The target is an archaeal small nuclear ribonucleoprotein: MALRPFDLIHKSLNRVVTVKMKNGASFTGRMLSYDENLNLFLEDARELEVGGREFKSLVLKGGNIVCISPVE

The starting antibody Fv, numbered sequentially along each chain: VH: QVQLQQSGAELARPGASVKLSCKATGYSFYYSFIQWVKQRPGQGMEWIGAIYPFFDIIRYTQKFKGKATLTADKSSSTAFMQLRSLASEDSAVYYCARLKITPGGDYIDYWGQGTTLTVSS VL: QAVVTQESALTTSPGETVTLTCRSSTGAVTRSNQPNWVQEKPDHLFTGLIGGTNNRIPGVPARFSGSLIGDKAALTITGAQTEDEAIYFCALRDDSRYVFGGGTKLTVL

This is the structural model for those sequences.
């Protein structure tokens, strides 16, 4: 059975994801929701950087996302 | 259980290159930084750099840019550090260590056993 | 570039409370420096103790705690034990890298 792209993202709800942005920045956090444009709401997010910034909540604009990957 | 298994001791001549390895088991290699640290008697501990394997995010201390090159092989869950243009000051014990990123902060939690590099004239 | 400074040596006795400190040449140590504490025992056995200023790494005994005291990061051992005799390193974030202190040799007599 072929998965649609949104099926894979939907399976990541309430799980930790890693997100790469077009500007080169990357983030990790628990994905609480997403919309049709793949705007993501992350909770307890971290910039993927040595000593990177912390965010209690973070919205990532879908138009700036290169890829989303679940984290085990 | 998390383990970082480093390659064995190295003996090298000045001007040569060496590639040290750090094999990770017991956790998801892709989604944590592996950092590298140099220890010499009297010089303390020096942070060399770190790599995040999934995205190849790589950071170096300025002193080690051009000296060290960090890579990772995701299929074997192994991080590598190549040291070039070896000189006597490169003789040291080199450690790999996991840098775990969490909402509560960074944790330098698991360490390899170290690889001794001796550069002889 | 930051220089991270720790006491070179401290001596304590079993059951006593001892505090190791970690300061930065660039200013007061805050949570943004991501203070980490690492223990080195004989045969180059390194174990992470504290990350993110005050968070104990899983499996680390409860007698180890991290904090900020004044302008320094601190590692406190409440009720020191003989097996706590070791070298303790502080690591602080500076830019996108960590800088280690020189380490504190703790002797427990």

However plausible they look, the structures and binding effects described here are predictions, not measurements.

The first mutant, light-chain Y98E in CDR-L3, ranked higher than the starting design. The tyrosine had rested against target V50, which the glutamate only grazed, while light-chain S96 now packed against target E49. The ring was evidently dispensable, though the contacts did not fully explain the gain. This became the current lead.

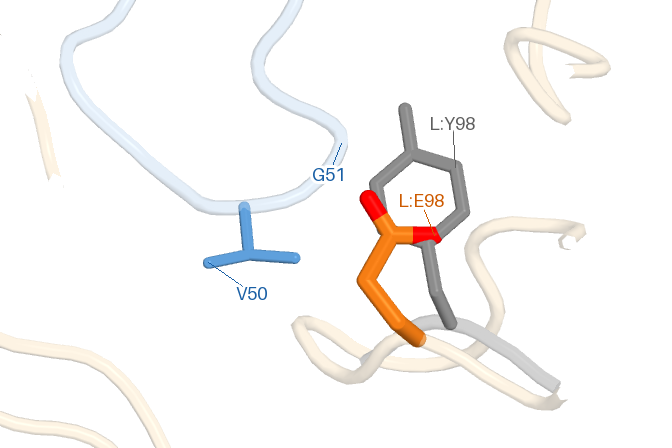
Light-chain Y98E beside target V50 and G51, with the old side chain gray, the new one orange and target residues blue. Here and below, any dashes link polar atoms that lie close in one sampled model; some don't hold up in repeat predictions, and the text doesn't count them.

Heavy-chain Y52I/G105S with light-chain E98D ranked far lower than the current lead. Heavy-chain Y52 had covered target L48, whereas the other two positions had made only glancing contacts. The mutant could not be placed reliably, and no single mutation could be blamed.

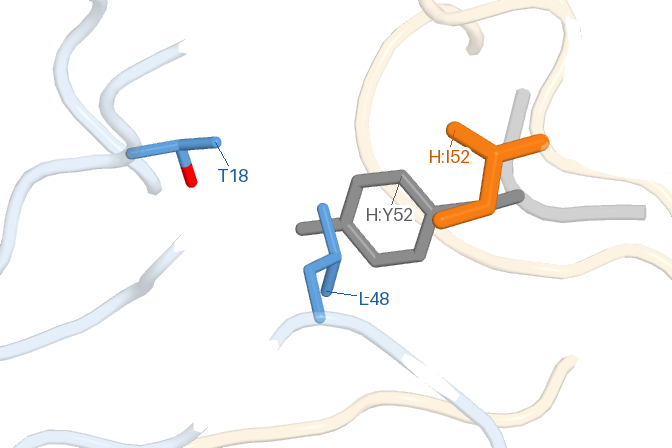
Heavy-chain Y52I near target T18 and L48.

Light-chain Q34H, in CDR-L1, was predicted to be severely damaging. The glutamine had hydrogen-bonded to target E54, and with histidine no dependable binding mode emerged. The stiffer ring may have fitted poorly in this version of the antibody.

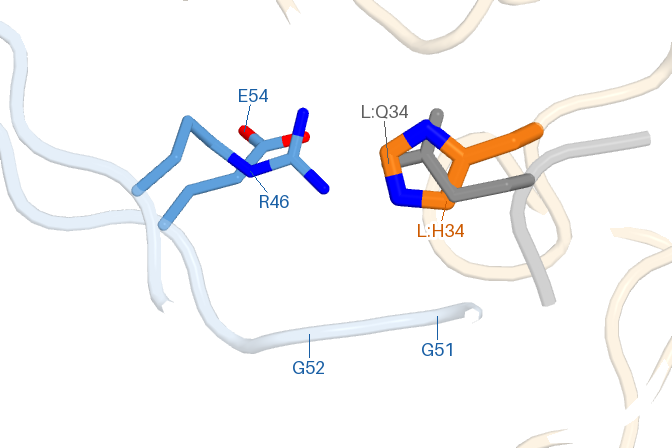
Light-chain Q34H with target R46, G51, G52 and E54.

For heavy-chain Y31H/F54E/T102G, the predicted effect was positive. H31 stayed against target V71 but gave up the tyrosine's hydrogen bonds to target S69 and the P70 backbone. In CDR-H2, F54 had simply leaned on target S69, whereas glutamate hydrogen-bonded to both T18 and S69, a natural match for their hydroxyls. G102 kept the backbone hydrogen bond to target R46. The mutations shared the credit and were carried forward together.

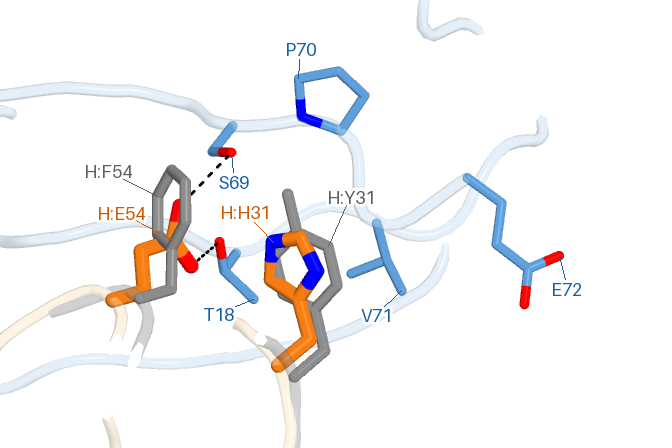
Heavy-chain Y31H/F54E beside target T18, S69, P70, V71 and E72.

Heavy-chain F33I/Y52N/G102A was much less likely to bind, by the model. F33 had spanned target L48, E49 and V50, Y52 had also met L48, and G102 had bonded to target R46. Removing both rings plausibly stripped the cover from this largely hydrophobic patch, but there was no trustworthy complex to inspect.

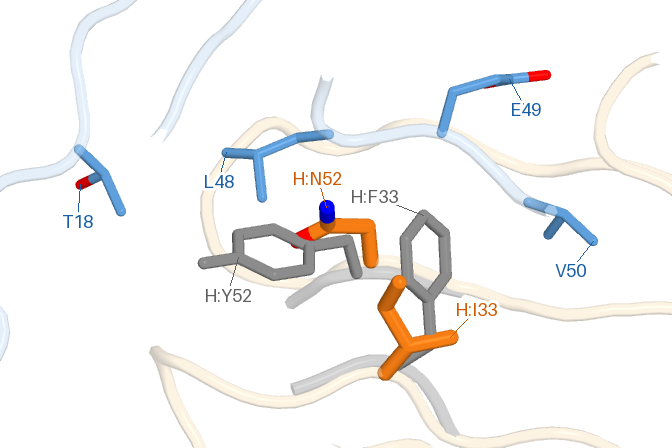
Heavy-chain F33I/Y52N, laid onto the earlier design's pose, with target T18, L48, E49 and V50.

Heavy-chain F33Y alone, in CDR-H1, ranked lower. Tyrosine hydrogen-bonded to the target L48 backbone and kept V50, but no longer packed against L48 or E49. Despite small gains elsewhere, heavy-chain G102 and D106 lost their bonds to target R46 and G51, respectively. Accommodating the hydroxyl may have shifted the surrounding loops.

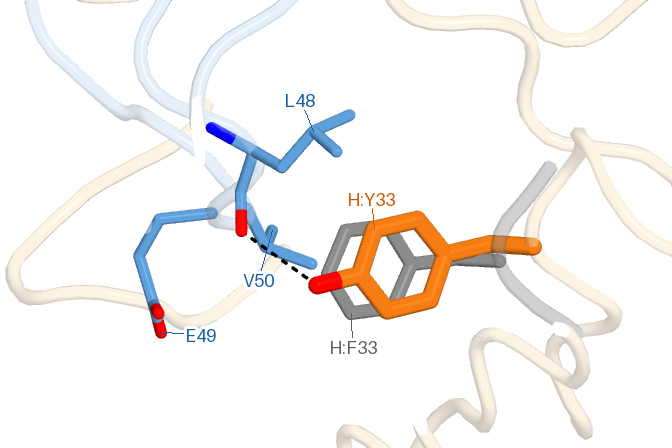
Heavy-chain F33Y against target L48, E49 and V50.

The predicted effect of heavy-chain F33W/R59Y/I101K was strongly negative. It enlarged the ring facing target L48 to V50, removed the arginine that paired with target E49, and put a positive charge where isoleucine had lain against target R46. Any of these could have contributed, and the model found no convincing arrangement.

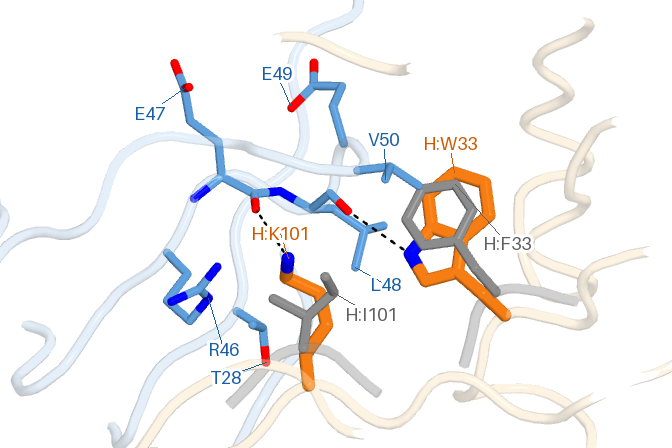
Heavy-chain I101K/F33W with target T28 and R46 through V50.

Light-chain R93V, in CDR-L3, ranked far higher. Like the arginine, valine contacted target V50 and G51, but a compact nonpolar side chain probably suited this uncharged spot better than a long, charged one. Heavy-chain G105 also gained a backbone hydrogen bond to target R46, and light-chain E98 settled against V50. This mutant took over as the current lead.

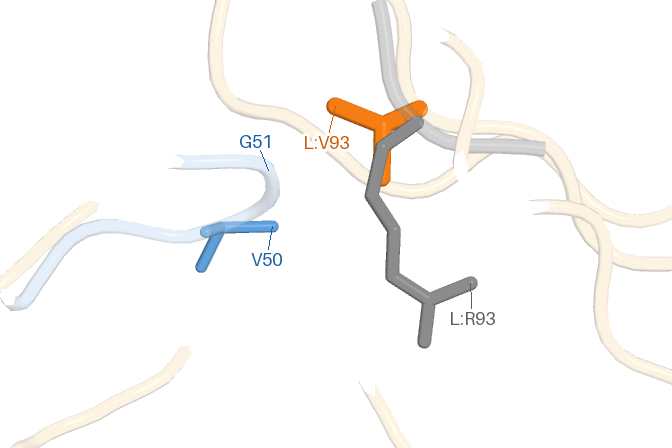
Light-chain R93V against target V50 and G51.

On this new background, heavy-chain F33Y was predicted to be damaging. The ring exchanged its packing with target L48 and E49 for V50 and a bond to the L48 backbone. Heavy-chain I57 and I101 reached L48 and H31 bonded to target S69, but G102 and G105 let go of target R46, and heavy-chain E54 lost target T18. The new contacts apparently did not repay those losses.

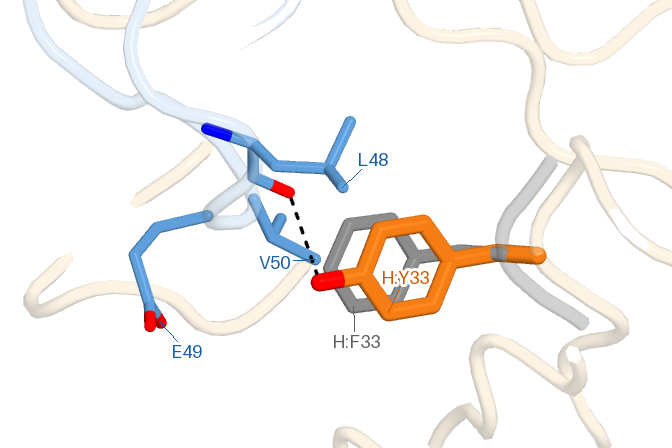
Heavy-chain F33Y beside target L48, E49 and V50.

Heavy-chain F33Y/K100A/I101V ranked below the current lead. Y33 behaved as before, position 100 had no persistent contact as either residue, and V101 added target L48 to the isoleucine's contact with R46. Heavy-chain E54 again lost target T18, and R59 lost its packing against target E49. The two CDR-H3 mutations did not rescue the tyrosine.

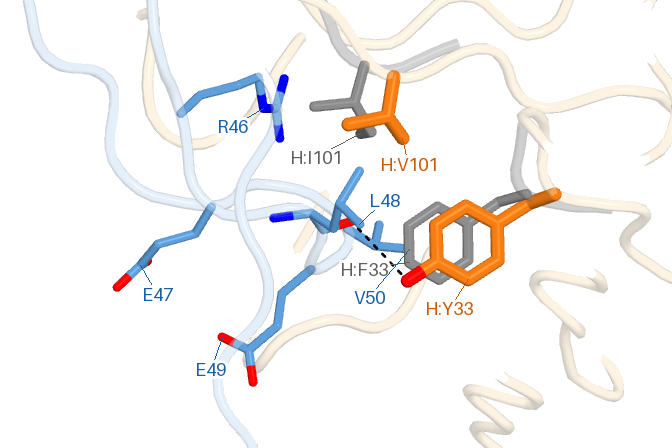
Heavy-chain I101V/F33Y with target R46 through V50.

Heavy-chain F33Y/I101V with light-chain Q34H was predicted to be tolerated, ranking about level with the current lead, which was retained. Y33 bonded to the target L48 backbone and packed against L48 and V50, while V101 touched R46 and L48. Light-chain Q34 had by now been only loosely engaged, and histidine lay against target G51 and bonded to the G52 backbone. These gains may have offset lost contacts with target T18, E49 and R46. The effect of that histidine thus seemed to depend on its surroundings.

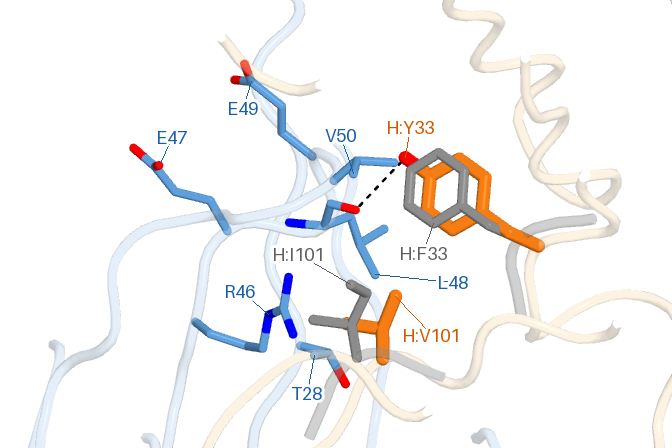
Heavy-chain I101V/F33Y near target T28 and R46 through V50.

Combining heavy-chain F33Y/L99N with light-chain R31V made the antibody far less likely to bind, by the model. Y33 contacted target L48 through V50, but heavy-chain L99 had packed against V50 and light-chain R31 had formed a salt bridge with target E54, and neither replacement held a contact. Losing a hydrophobic contact and a charge pair together probably deepened the penalty seen with F33Y alone.

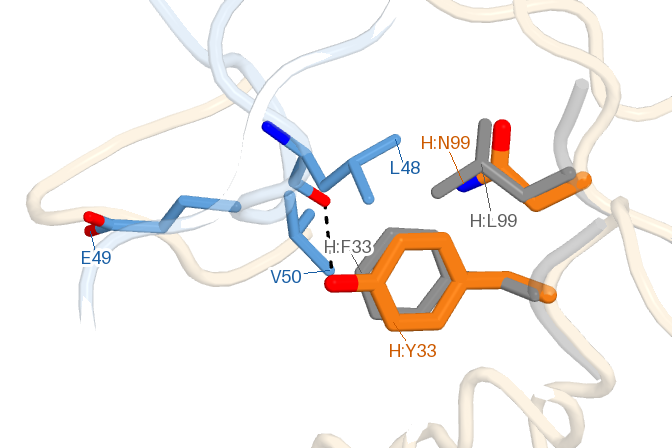
Heavy-chain F33Y/L99N with target L48, E49 and V50.

Heavy-chain G102K/G105N/D106E, all in CDR-H3, ranked much lower. K102 and N105 kept the backbone bonds to target R46, and E106 preserved the aspartate's salt bridge to R46 and its bond to the target G51 backbone. The contacts therefore did not explain the drop. Replacing the glycines may have strained the loop, or the longer side chains may have crowded it.

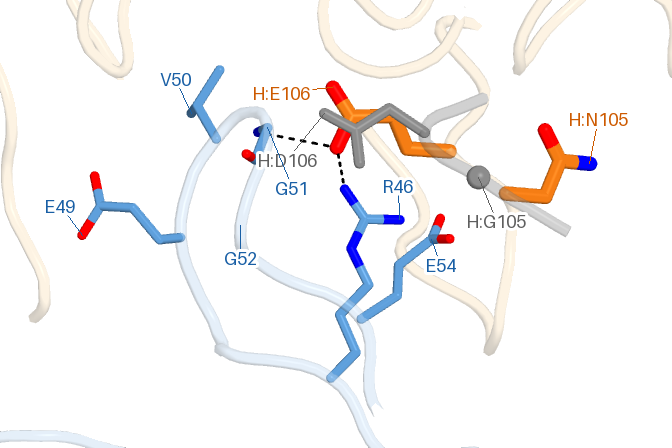
Heavy-chain D106E/G105N with target R46, E49, V50, G51, G52 and E54.

Light-chain E98G had a negative predicted effect. Glutamate had packed against target V50, which glycine scarcely reached. Heavy-chain E54 also lost its bond to target T18, although heavy-chain H31 picked up T18 and S69. Position 98 seemed to benefit from a side chain, even though it did not need a ring.

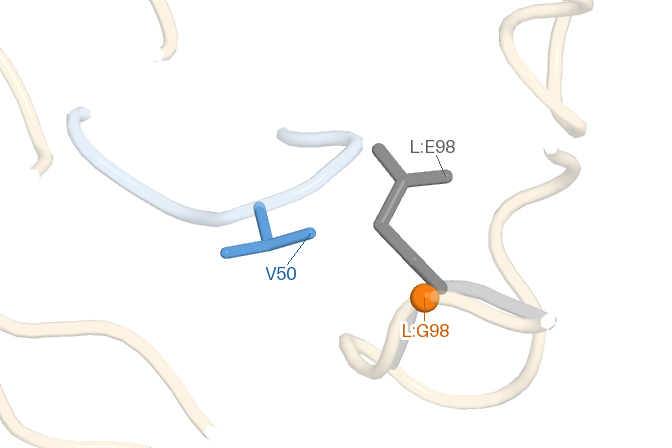
Light-chain E98G beside target V50.

Heavy-chain F55N, in CDR-H2, was predicted to be highly damaging. Phenylalanine had covered a broad patch of the target's strands, formed by T18, V19, K20, S26 and C67, together with loop residue L48. Asparagine merely brushed S26 and L48, and neighboring heavy-chain E54 lost its bond to target S69. The small polar amide apparently could not replace the ring's flat nonpolar face.

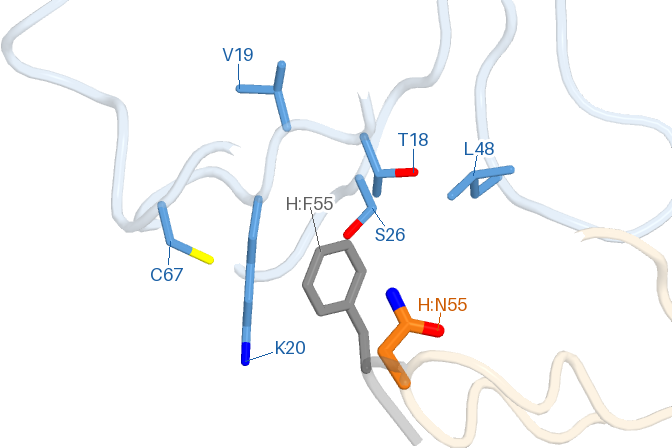
Heavy-chain F55N with target T18, V19, K20, S26, L48 and C67.

With light-chain R31F, in CDR-L1, the mutant ranked lower. The salt bridge to target E54 disappeared, and phenylalanine found no lasting partner. Although heavy-chain G104 bonded to target E54 instead, CDR-H3 lost contacts with target R46 and D44. Together with the earlier mutant containing R31V, this suggested that positive charge was useful here.

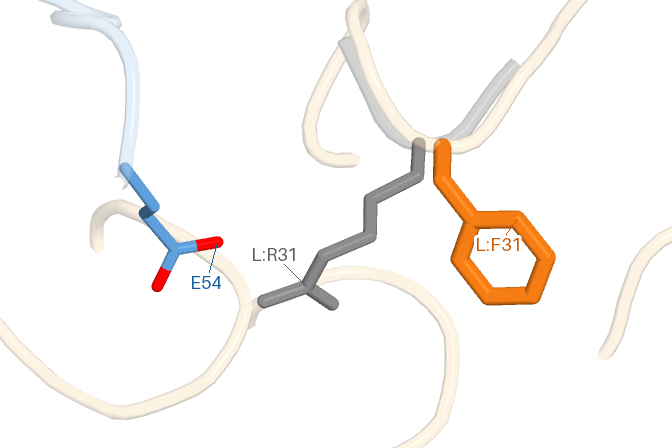
Light-chain R31F near target E54.

The best design overall carried heavy-chain Y31H/F54E/T102G and light-chain R93V/Y98E. It ranked far higher than the starting antibody, with a moderately confident predicted interface.

Its sequence was: VH: QVQLQQSGAELARPGASVKLSCKATGYSFYHSFIQWVKQRPGQGMEWIGAIYPEFDIIRYTQKFKGKATLTADKSSSTAFMQLRSLASEDSAVYYCARLKIGPGGDYIDYWGQGTTLTVSS VL: QAVVTQESALTTSPGETVTLTCRSSTGAVTRSNQPNWVQEKPDHLFTGLIGGTNNRIPGVPARFSGSLIGDKAALTITGAQTEDEAIYFCALVDDSREVFGGGTKLTVL

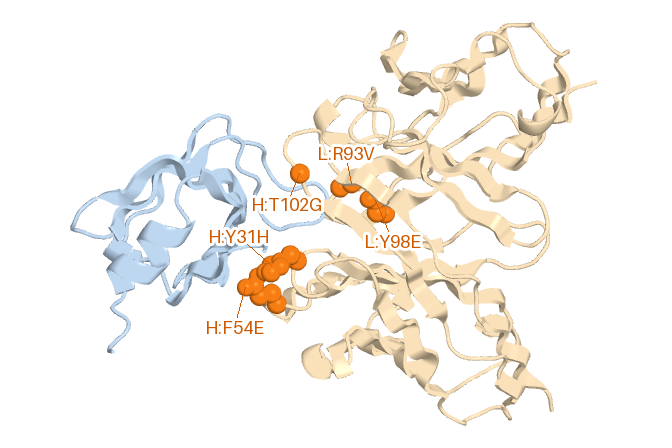
The whole final complex, with the target pale blue, the antibody pale orange and side chains that differ from the start as orange spheres.

The predictions favored nonpolar cover for the target's strands and its L48 to G51 stretch. That meant a phenylalanine at heavy-chain 55 over the strands, heavy-chain F33 and Y52 against L48, and heavy-chain L99 and light-chain V93 against V50, with light-chain E98 alongside. Around this core they favored complementary polar groups: heavy-chain E54 for target T18 and S69, heavy-chain R59 for target E49, light-chain R31 for target E54, and heavy-chain D106 with a glycine-rich CDR-H3 backbone for target R46. Support was firmest for heavy-chain F55 and F33 and light-chain V93, E98 and R31, which were tested individually.

The changes to avoid, by the model, were a small polar residue at heavy-chain 55, arginine at light-chain 93, glycine at light-chain 98, loss of the charge at light-chain 31, and enlarging heavy-chain 102, 105 and 106 together. Tyrosine at heavy-chain 33 never improved on phenylalanine, despite its extra hydrogen bond.